The target is a DUF2513 domain-containing protein from Pseudomonadota.

Target sequence: MIKNWSIIRAILLRLEAASTANTALNAHQLPEYPEQEVAYNMRLLSEAGYIKADILESKSGDGRIAAAIARGLTNSGHDLLDTIRNDTVWAKIQETFKAKSIDMTFDLVITVGKRIMESLLS

Starting minibinder sequence: SAEAMIEEFARRTEGFAREAGPEQIELRRRLIDRLRAARPELDLKQLRELFNSYYQEFMAAYRAWKRANQ

Predicted starting complex, target first:
Amino acid sequence: MIKNWSIIRAILLRLEAASTANTALNAHQLPEYPEQEVAYNMRLLSEAGYIKADILESKSGDGRIAAAIARGLTNSGHDLLDTIRNDTVWAKIQETFKAKSIDMTFDLVITVGKRIMESLLS
Amino acid sequence: SAEAMIEEFARRTEGFAREAGPEQIELRRRLIDRLRAARPELDLKQLRELFNSYYQEFMAAYRAWKRANQ
């Protein structure tokens, strides 16, 4: 399983749309994607500090995710979403990384996205 | 026990599902099935965490139904 920015955007958007402090977004609630891929990307976002989540790994100790529950966006998660929410900005981010053959890390996506947004405002 | 916890979920959601009708009954059934499927992979603490998240999901759907039918 790999980092998937389509899934990452979907998780962030769903957490933003959930307006209560008692958010429980289960990985199965994004049915357009394989549940295990949603769970994996929830873990990536949680480990990077963009969301709060409960990642329930199998008690077998093999690292499998038995269930994943996203609880909310962190402040950094809101900033990430603000950067990638706009379809025009998002398309230009992806184009930039593809053209340069550079991996889309969280920090670089935010940096490039902010530059693109600033350019569009000028 | 794991089985007792799953029976607790079924008991606590039964009345709400019966009141709200077919969609809530189906959601309850699916969430119970998911708890049973997860049982072999989780310890009791983890299973309680999953129980709580599914109960929140179920009750959010019930409350939405209640608002729409007031």

All the complexes described here are computed models, and the binding outcomes drawn from them are predictions, not measurements.

The first trial makes the substitution Glu57Met in helix 3 of the binder, and predicted affinity decreases. In the starting design, Glu57 hydrogen-bonds to target Asn26 and His28 and rests against target Gln29. Methionine still touches Asn26 and Gln29, but the hydrogen bonds are gone, probably because a thioether is a poor stand-in for a carboxylate as an acceptor. The starting design remains the template, the best design so far, on which each new substitution is made and against which it is judged.

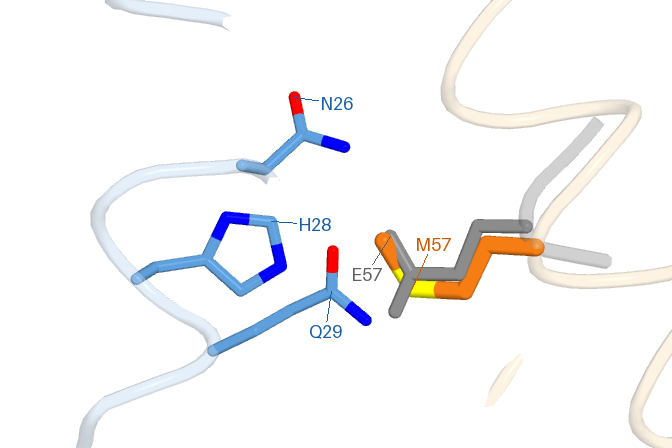
Glu57Met, with the old side chain in gray, the new one in orange, and target Asn26, His28 and Gln29 in blue. Each close-up shows one of several predicted models, with close polar atoms joined by dashes; a bond that most other predictions lack is treated as absent in the text.

Glu57Tyr, at the same position, is strongly disfavored by the calculation. The variant has no reliable placement on the target, so I cannot assign contacts to the tyrosine. A plausible reading is that a bulky ring with a single hydroxyl cannot reproduce the way glutamate engages target Asn26 and His28.

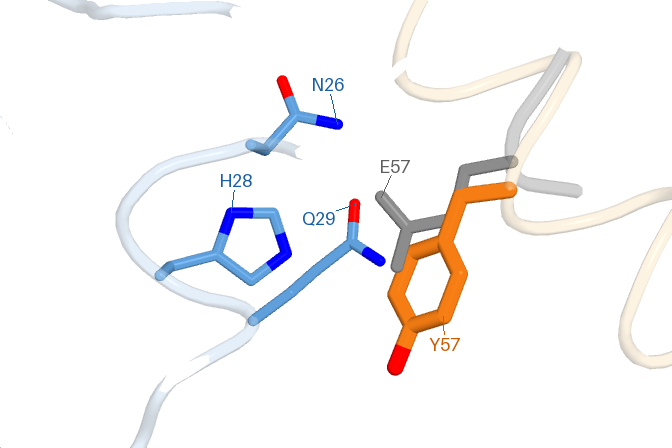
Glu57Tyr in the binder, beside target Asn26, His28 and Gln29.

With Glu57His, predicted binding is much weaker, and the model of the complex is again uncertain. Histidine can form hydrogen bonds, but it is more rigid than glutamate and carries no negative charge. Polarity alone seems insufficient to satisfy target Asn26 and His28.

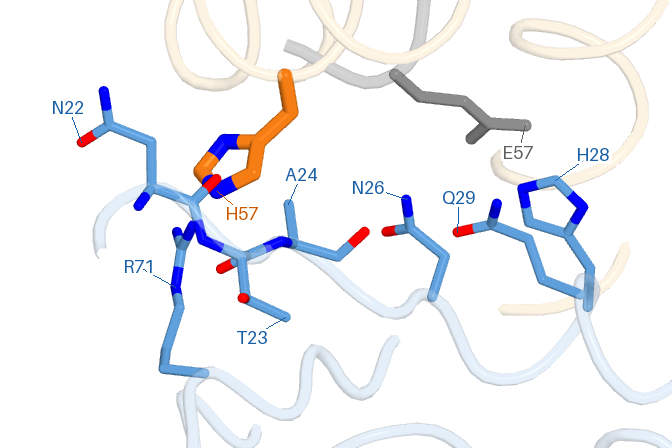
Glu57His superimposed on the template's pose, with nearby target residues including Asn26, His28 and Gln29.

One helical turn back, Tyr54Asn is predicted to be highly deleterious. The binder's Tyr54 lies against target Asn26 and His28, the same residues that Glu57 hydrogen-bonds to. The variant yields no dependable complex to inspect, but asparagine is much smaller than tyrosine and presumably cannot cover the surface that the ring does. Even polar target residues can offer a useful packing surface.

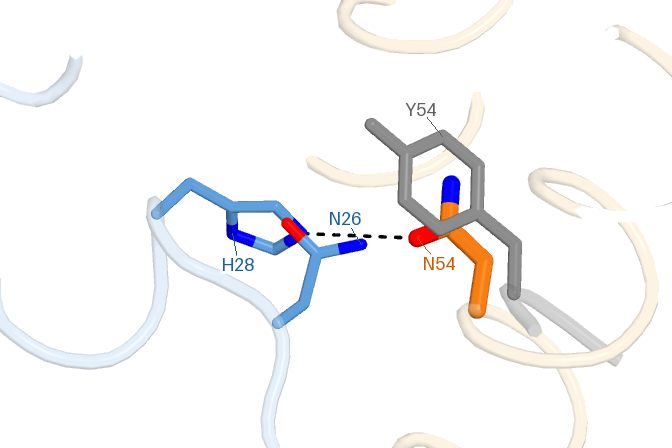
Tyr54Asn, shown with Asn26 and His28 of the target.

Leu42Trp, in the binder's loop between helices 2 and 3, sharply decreases predicted affinity. Leucine makes a compact hydrophobic contact with target Leu56 and Ala66, both on strands. Tryptophan is hydrophobic too, but may simply be too large for the space. That remains an inference, since the calculation does not settle on a binding mode.

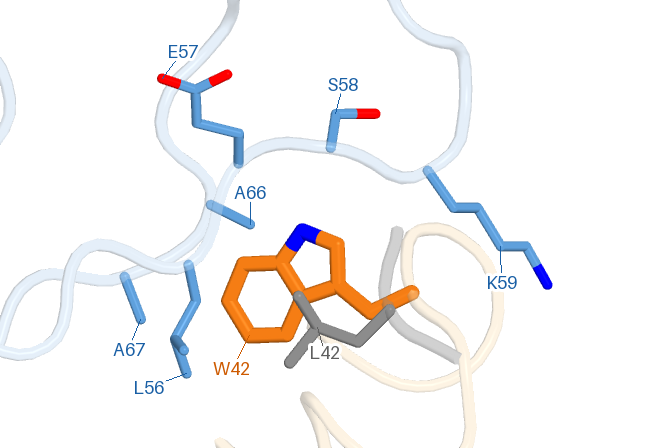
Leu42Trp overlaid on the template's pose, near target Leu56 through Lys59, Ala66 and Ala67.

The next trial, Arg34His in helix 2, is expected to give a much weaker binder. Arg34 leans on target His28 and forms a salt bridge with target Glu35. Histidine keeps the His28 contact but loses the salt bridge, and elsewhere binder Glu49 comes away from target Leu56. The likely problem is that a short, mostly uncharged side chain cannot pair with Glu35.

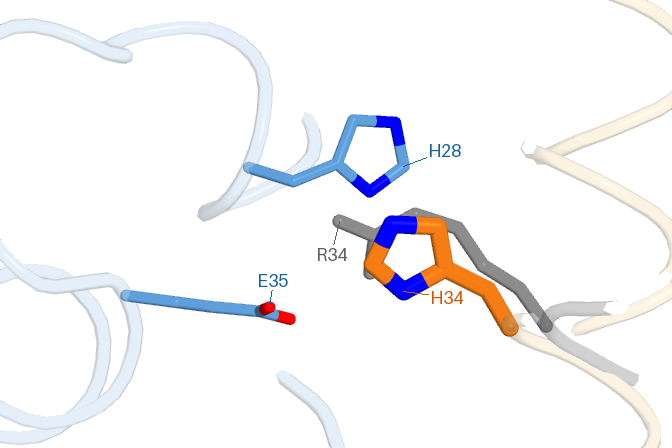
Arg34His, with target His28 and Glu35.

Back in helix 3, Glu57Asn causes a large decrease in predicted affinity. No trustworthy arrangement of the two chains emerges. Asparagine has hydrogen-bonding groups, but it is neutral and a carbon shorter than glutamate. Taken with methionine, tyrosine and histidine, it suggests that the site at target Asn26 and His28 prefers glutamate's particular combination of reach, shape and charge.

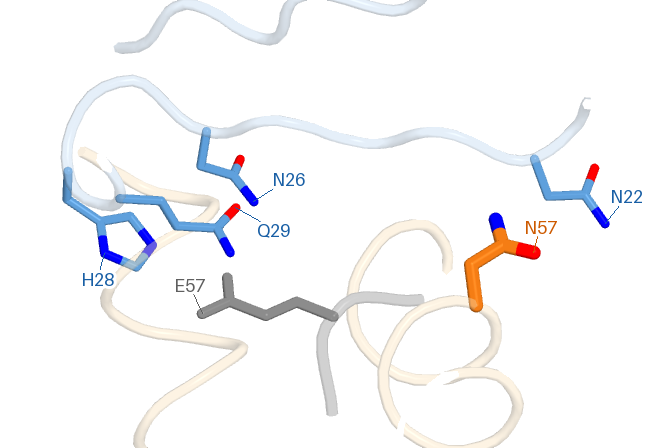
Glu57Asn placed on the template's pose, alongside target Asn22, Asn26, His28 and Gln29.

Asp43Glu, in the binder's loop, is predicted to be beneficial. Both the old and the new side chain only graze target Lys59. Elsewhere, binder Leu50 gains contact with target Ile69, while binder Gln46 loses its hydrogen bond to the backbone of target Glu57 and binder Glu49 loses contact with target Leu56. A longer acid might sit more comfortably near the lysine, but these contacts do not really explain the result. Glu43 is carried forward in the template.

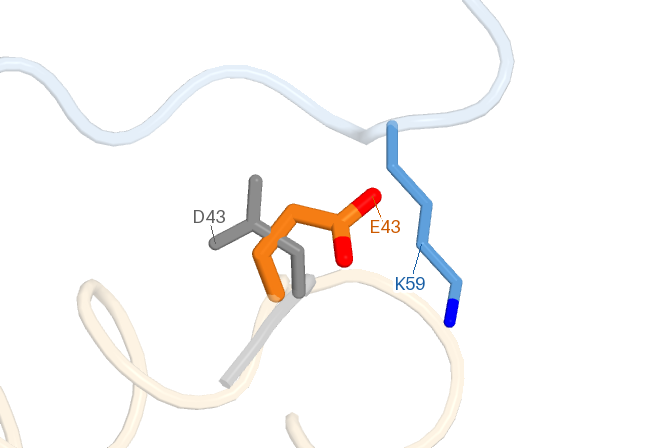
Asp43Glu, next to Lys59 of the target.

Ser53Gly in helix 3 increases predicted affinity. Serine hydrogen-bonds to target Asn26 and touches target Ile69; glycine gives up the Ile69 contact and bonds to Asn26 through its backbone. Along the same helix, Gln46 recovers its hydrogen bond to the backbone of target Glu57, and Glu49 and Gln56 pick up contacts with target Leu56 and Ala24, respectively. Glycine usually costs a helix some stability, so my guess is that removing the side chain lets this one seat better against the target. The template now holds Glu43 and Gly53.

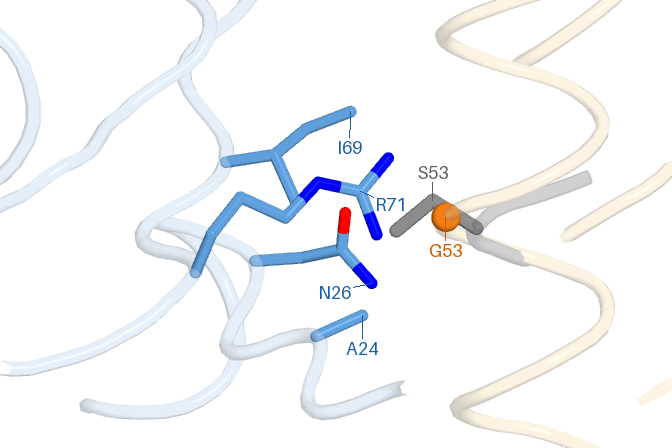
Ser53Gly, among target Ala24, Asn26, Ile69 and Arg71.

Predicted binding is far weaker with Leu50Phe. From helix 3, Leu50 nestles against Leu56 and Ala67 on the target's strands. Phenylalanine preserves the hydrophobic character, yet the variant cannot be positioned with any certainty. This patch may be selective for shape, accepting a branched aliphatic side chain more readily than a larger, flat ring.

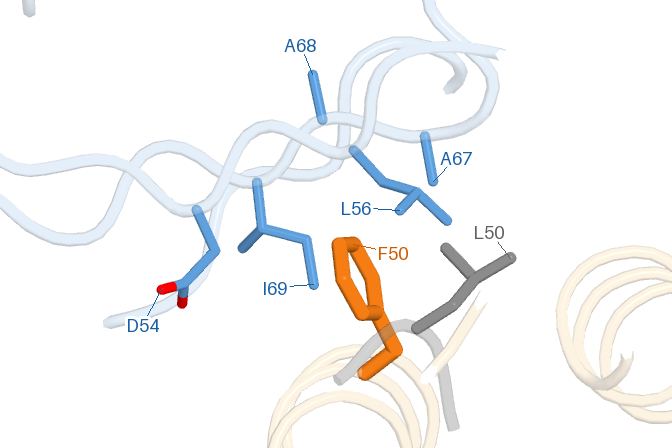
Leu50Phe, with target Asp54, Leu56, Ala67, Ala68 and Ile69.

The calculation strongly disfavors Arg34Leu. Leucine could in principle pack against target His28, as arginine does, but it has no charge to offer target Glu35. The modeled complex is too uncertain to show whether any packing survives, though the outcome agrees with the idea that the salt bridge matters.

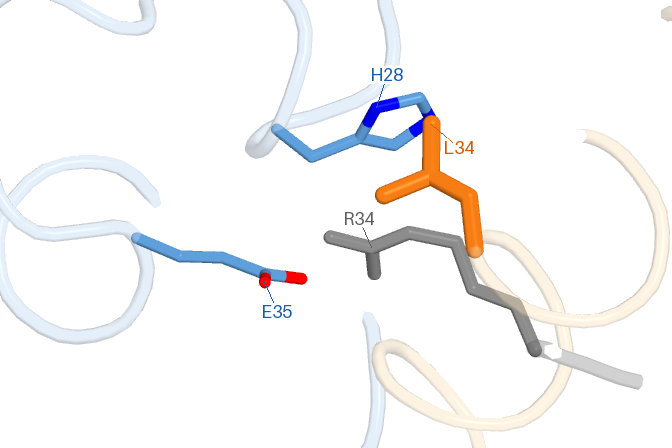
Arg34Leu superimposed on the template's pose, with target His28 and Glu35.

Arg39Ala, further along helix 2, is predicted to be neutral. Neither arginine nor alanine makes a persistent contact with the target here, which probably accounts for the indifference. The contrast with binder Arg34 suggests that the placement of a positive charge matters more than the binder's net charge. The template keeps Arg39.

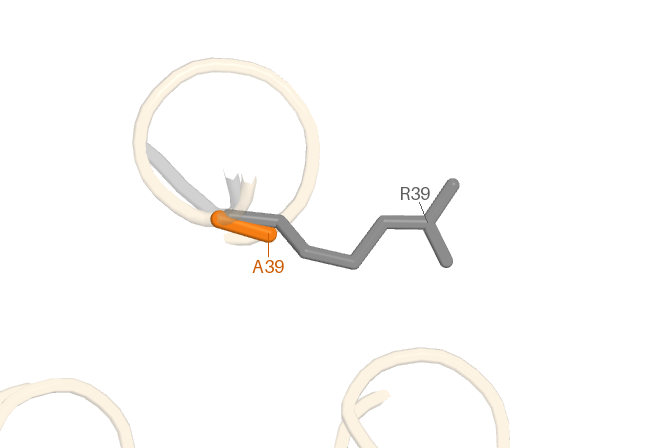
Arg39Ala in the binder, with no target residue near enough to be drawn.

Leu42Ile exchanges the loop leucine for its isomer, and predicted binding is weaker. Isoleucine retains the contact with target Leu56 but no longer reaches target Ala66. Its binder neighbors lose contacts too: Glu43 with target Lys59, Gln46 with the backbone of target Glu57, and Glu49 with target Leu56. Branching closer to the backbone may shift the loop and the start of helix 3. As with tryptophan, being hydrophobic does not appear to be enough.

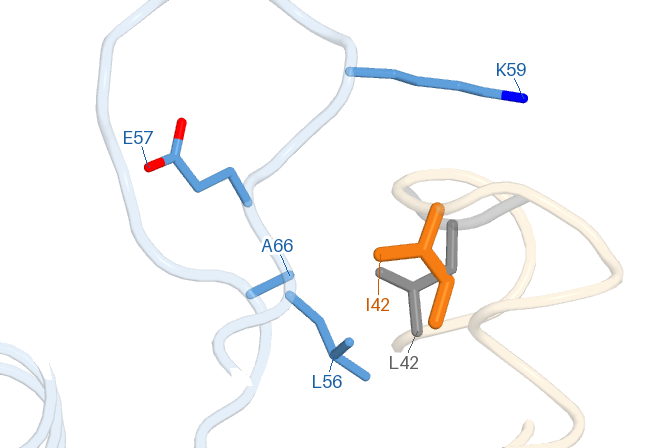
Leu42Ile, beside target Leu56, Glu57, Lys59 and Ala66.

Glu49Ile in helix 3 is favored by the calculation. The glutamate touches target Leu56 but brings its negative charge close to target Asp54. Isoleucine packs against both residues and carries no charge. The gain plausibly comes from relieving that repulsion while giving Leu56 a nonpolar partner, although this substitution alone cannot separate the two effects. Ile49 joins Glu43 and Gly53 in the template.

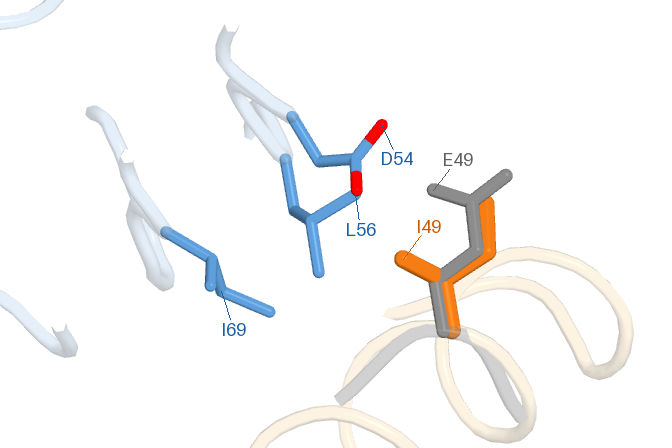
Glu49Ile, with Asp54, Leu56 and Ile69 of the target.

At the adjacent position, Leu50Glu is predicted to be severely deleterious. It puts a carboxylate where leucine meets the nonpolar side chains of target Leu56 and Ala67, and no well-defined complex results. Burying an unpaired charge is costly, which is a likely cause. Together with the phenylalanine trial, this points to a site that needs both nonpolar chemistry and a suitable shape.

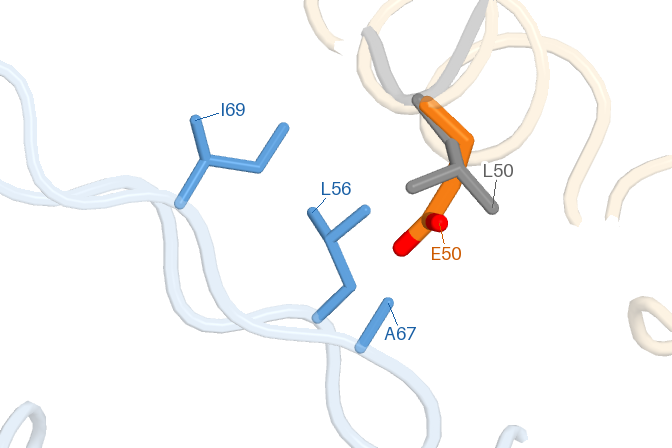
Leu50Glu overlaid on the template's pose, near target Leu56, Ala67 and Ile69.

The Arg34Ser variant is expected to be a far weaker binder. Its position on the target is unresolved, but serine has neither the charge to pair with target Glu35 nor much surface to lay against target His28. A small polar residue apparently does not replace arginine here either.

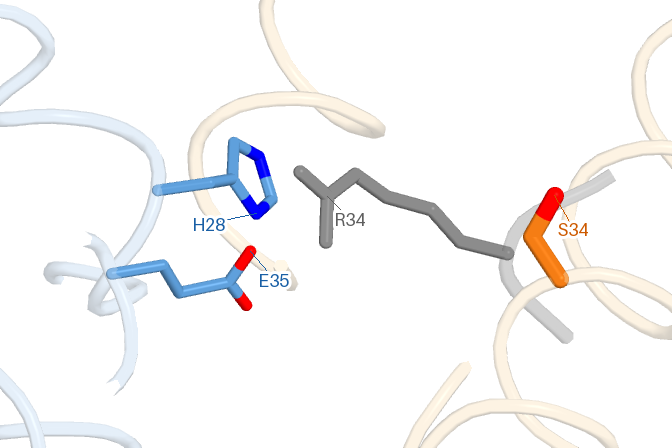
Arg34Ser placed on the template's pose, alongside target His28 and Glu35.

Arg34His, now made on the template carrying Glu43, Ile49 and Gly53, again greatly decreases predicted affinity. On the starting design histidine at least keeps its contact with target His28, whereas here the calculation finds no convincing bound arrangement. The substitutions acquired elsewhere do not seem to compensate for giving up the salt bridge to target Glu35, and the template is unchanged.

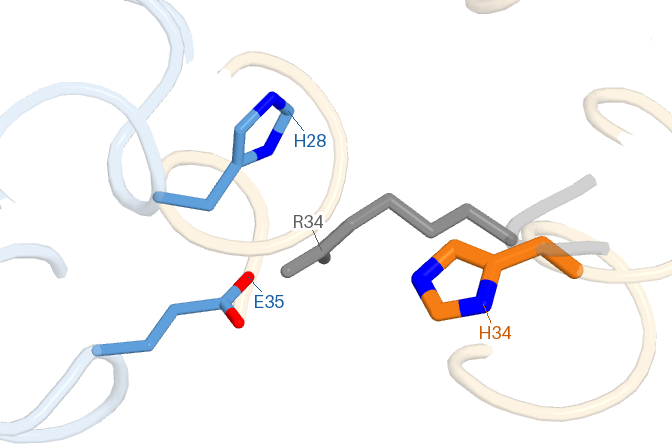
Arg34His superimposed on the current template's pose, with target His28 and Glu35.

The best design of the series combines Asp43Glu, Glu49Ile and Ser53Gly. Its predicted binding is much stronger than that of the starting design, and its interface is modeled with confidence.

Final minibinder sequence: SAEAMIEEFARRTEGFAREAGPEQIELRRRLIDRLRAARPELELKQLRILFNGYYQEFMAAYRAWKRANQ

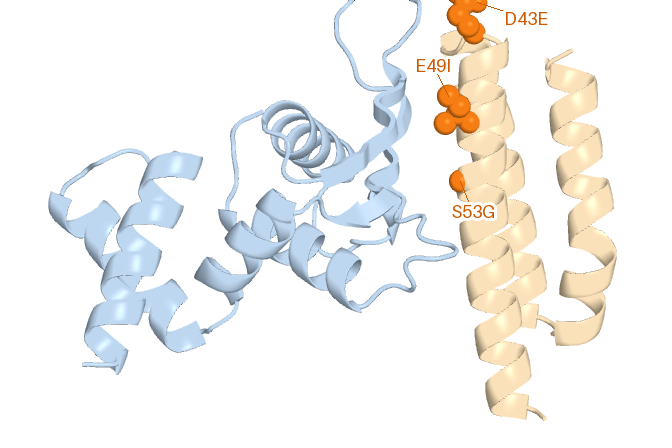
The whole final complex, with the target in pale blue, the binder in pale orange, and the substituted binder positions 43, 49 and 53 as orange spheres.

Against this target, the predictions favor a binder that serves both a polar site and a hydrophobic patch. At the polar site, they favor arginine at binder position 34 to pair with target Glu35, glutamate at 57 to hydrogen-bond with target Asn26 and His28, and tyrosine at 54 to pack against those same residues. On the patch formed by target Leu56, Ala66 and Ala67, they favor leucines at binder positions 42 and 50, with an uncharged, aliphatic isoleucine at 49, where the patch borders target Asp54.

Between these regions, the calculation prefers glycine to serine at binder position 53, where the backbone bonds to target Asn26. It also prefers glutamate to aspartate at 43, for less obvious reasons. In the final model, binder Glu41 hydrogen-bonds to target Ser58 and the Lys59 backbone and forms a salt bridge with target Arg64, binder Gln46 bonds to the backbone of target Glu57, and binder Gln56 bonds to target Arg71, although no trial tests these positions.

The predictions argue against removing the charge at binder position 34 or 57, trading the ring at 54 for a small polar group, or replacing either interface leucine with an aromatic residue. They also disfavor isoleucine at 42 and an acidic side chain at 49 or 50, where the target's strands appear best served by closely fitting aliphatic partners.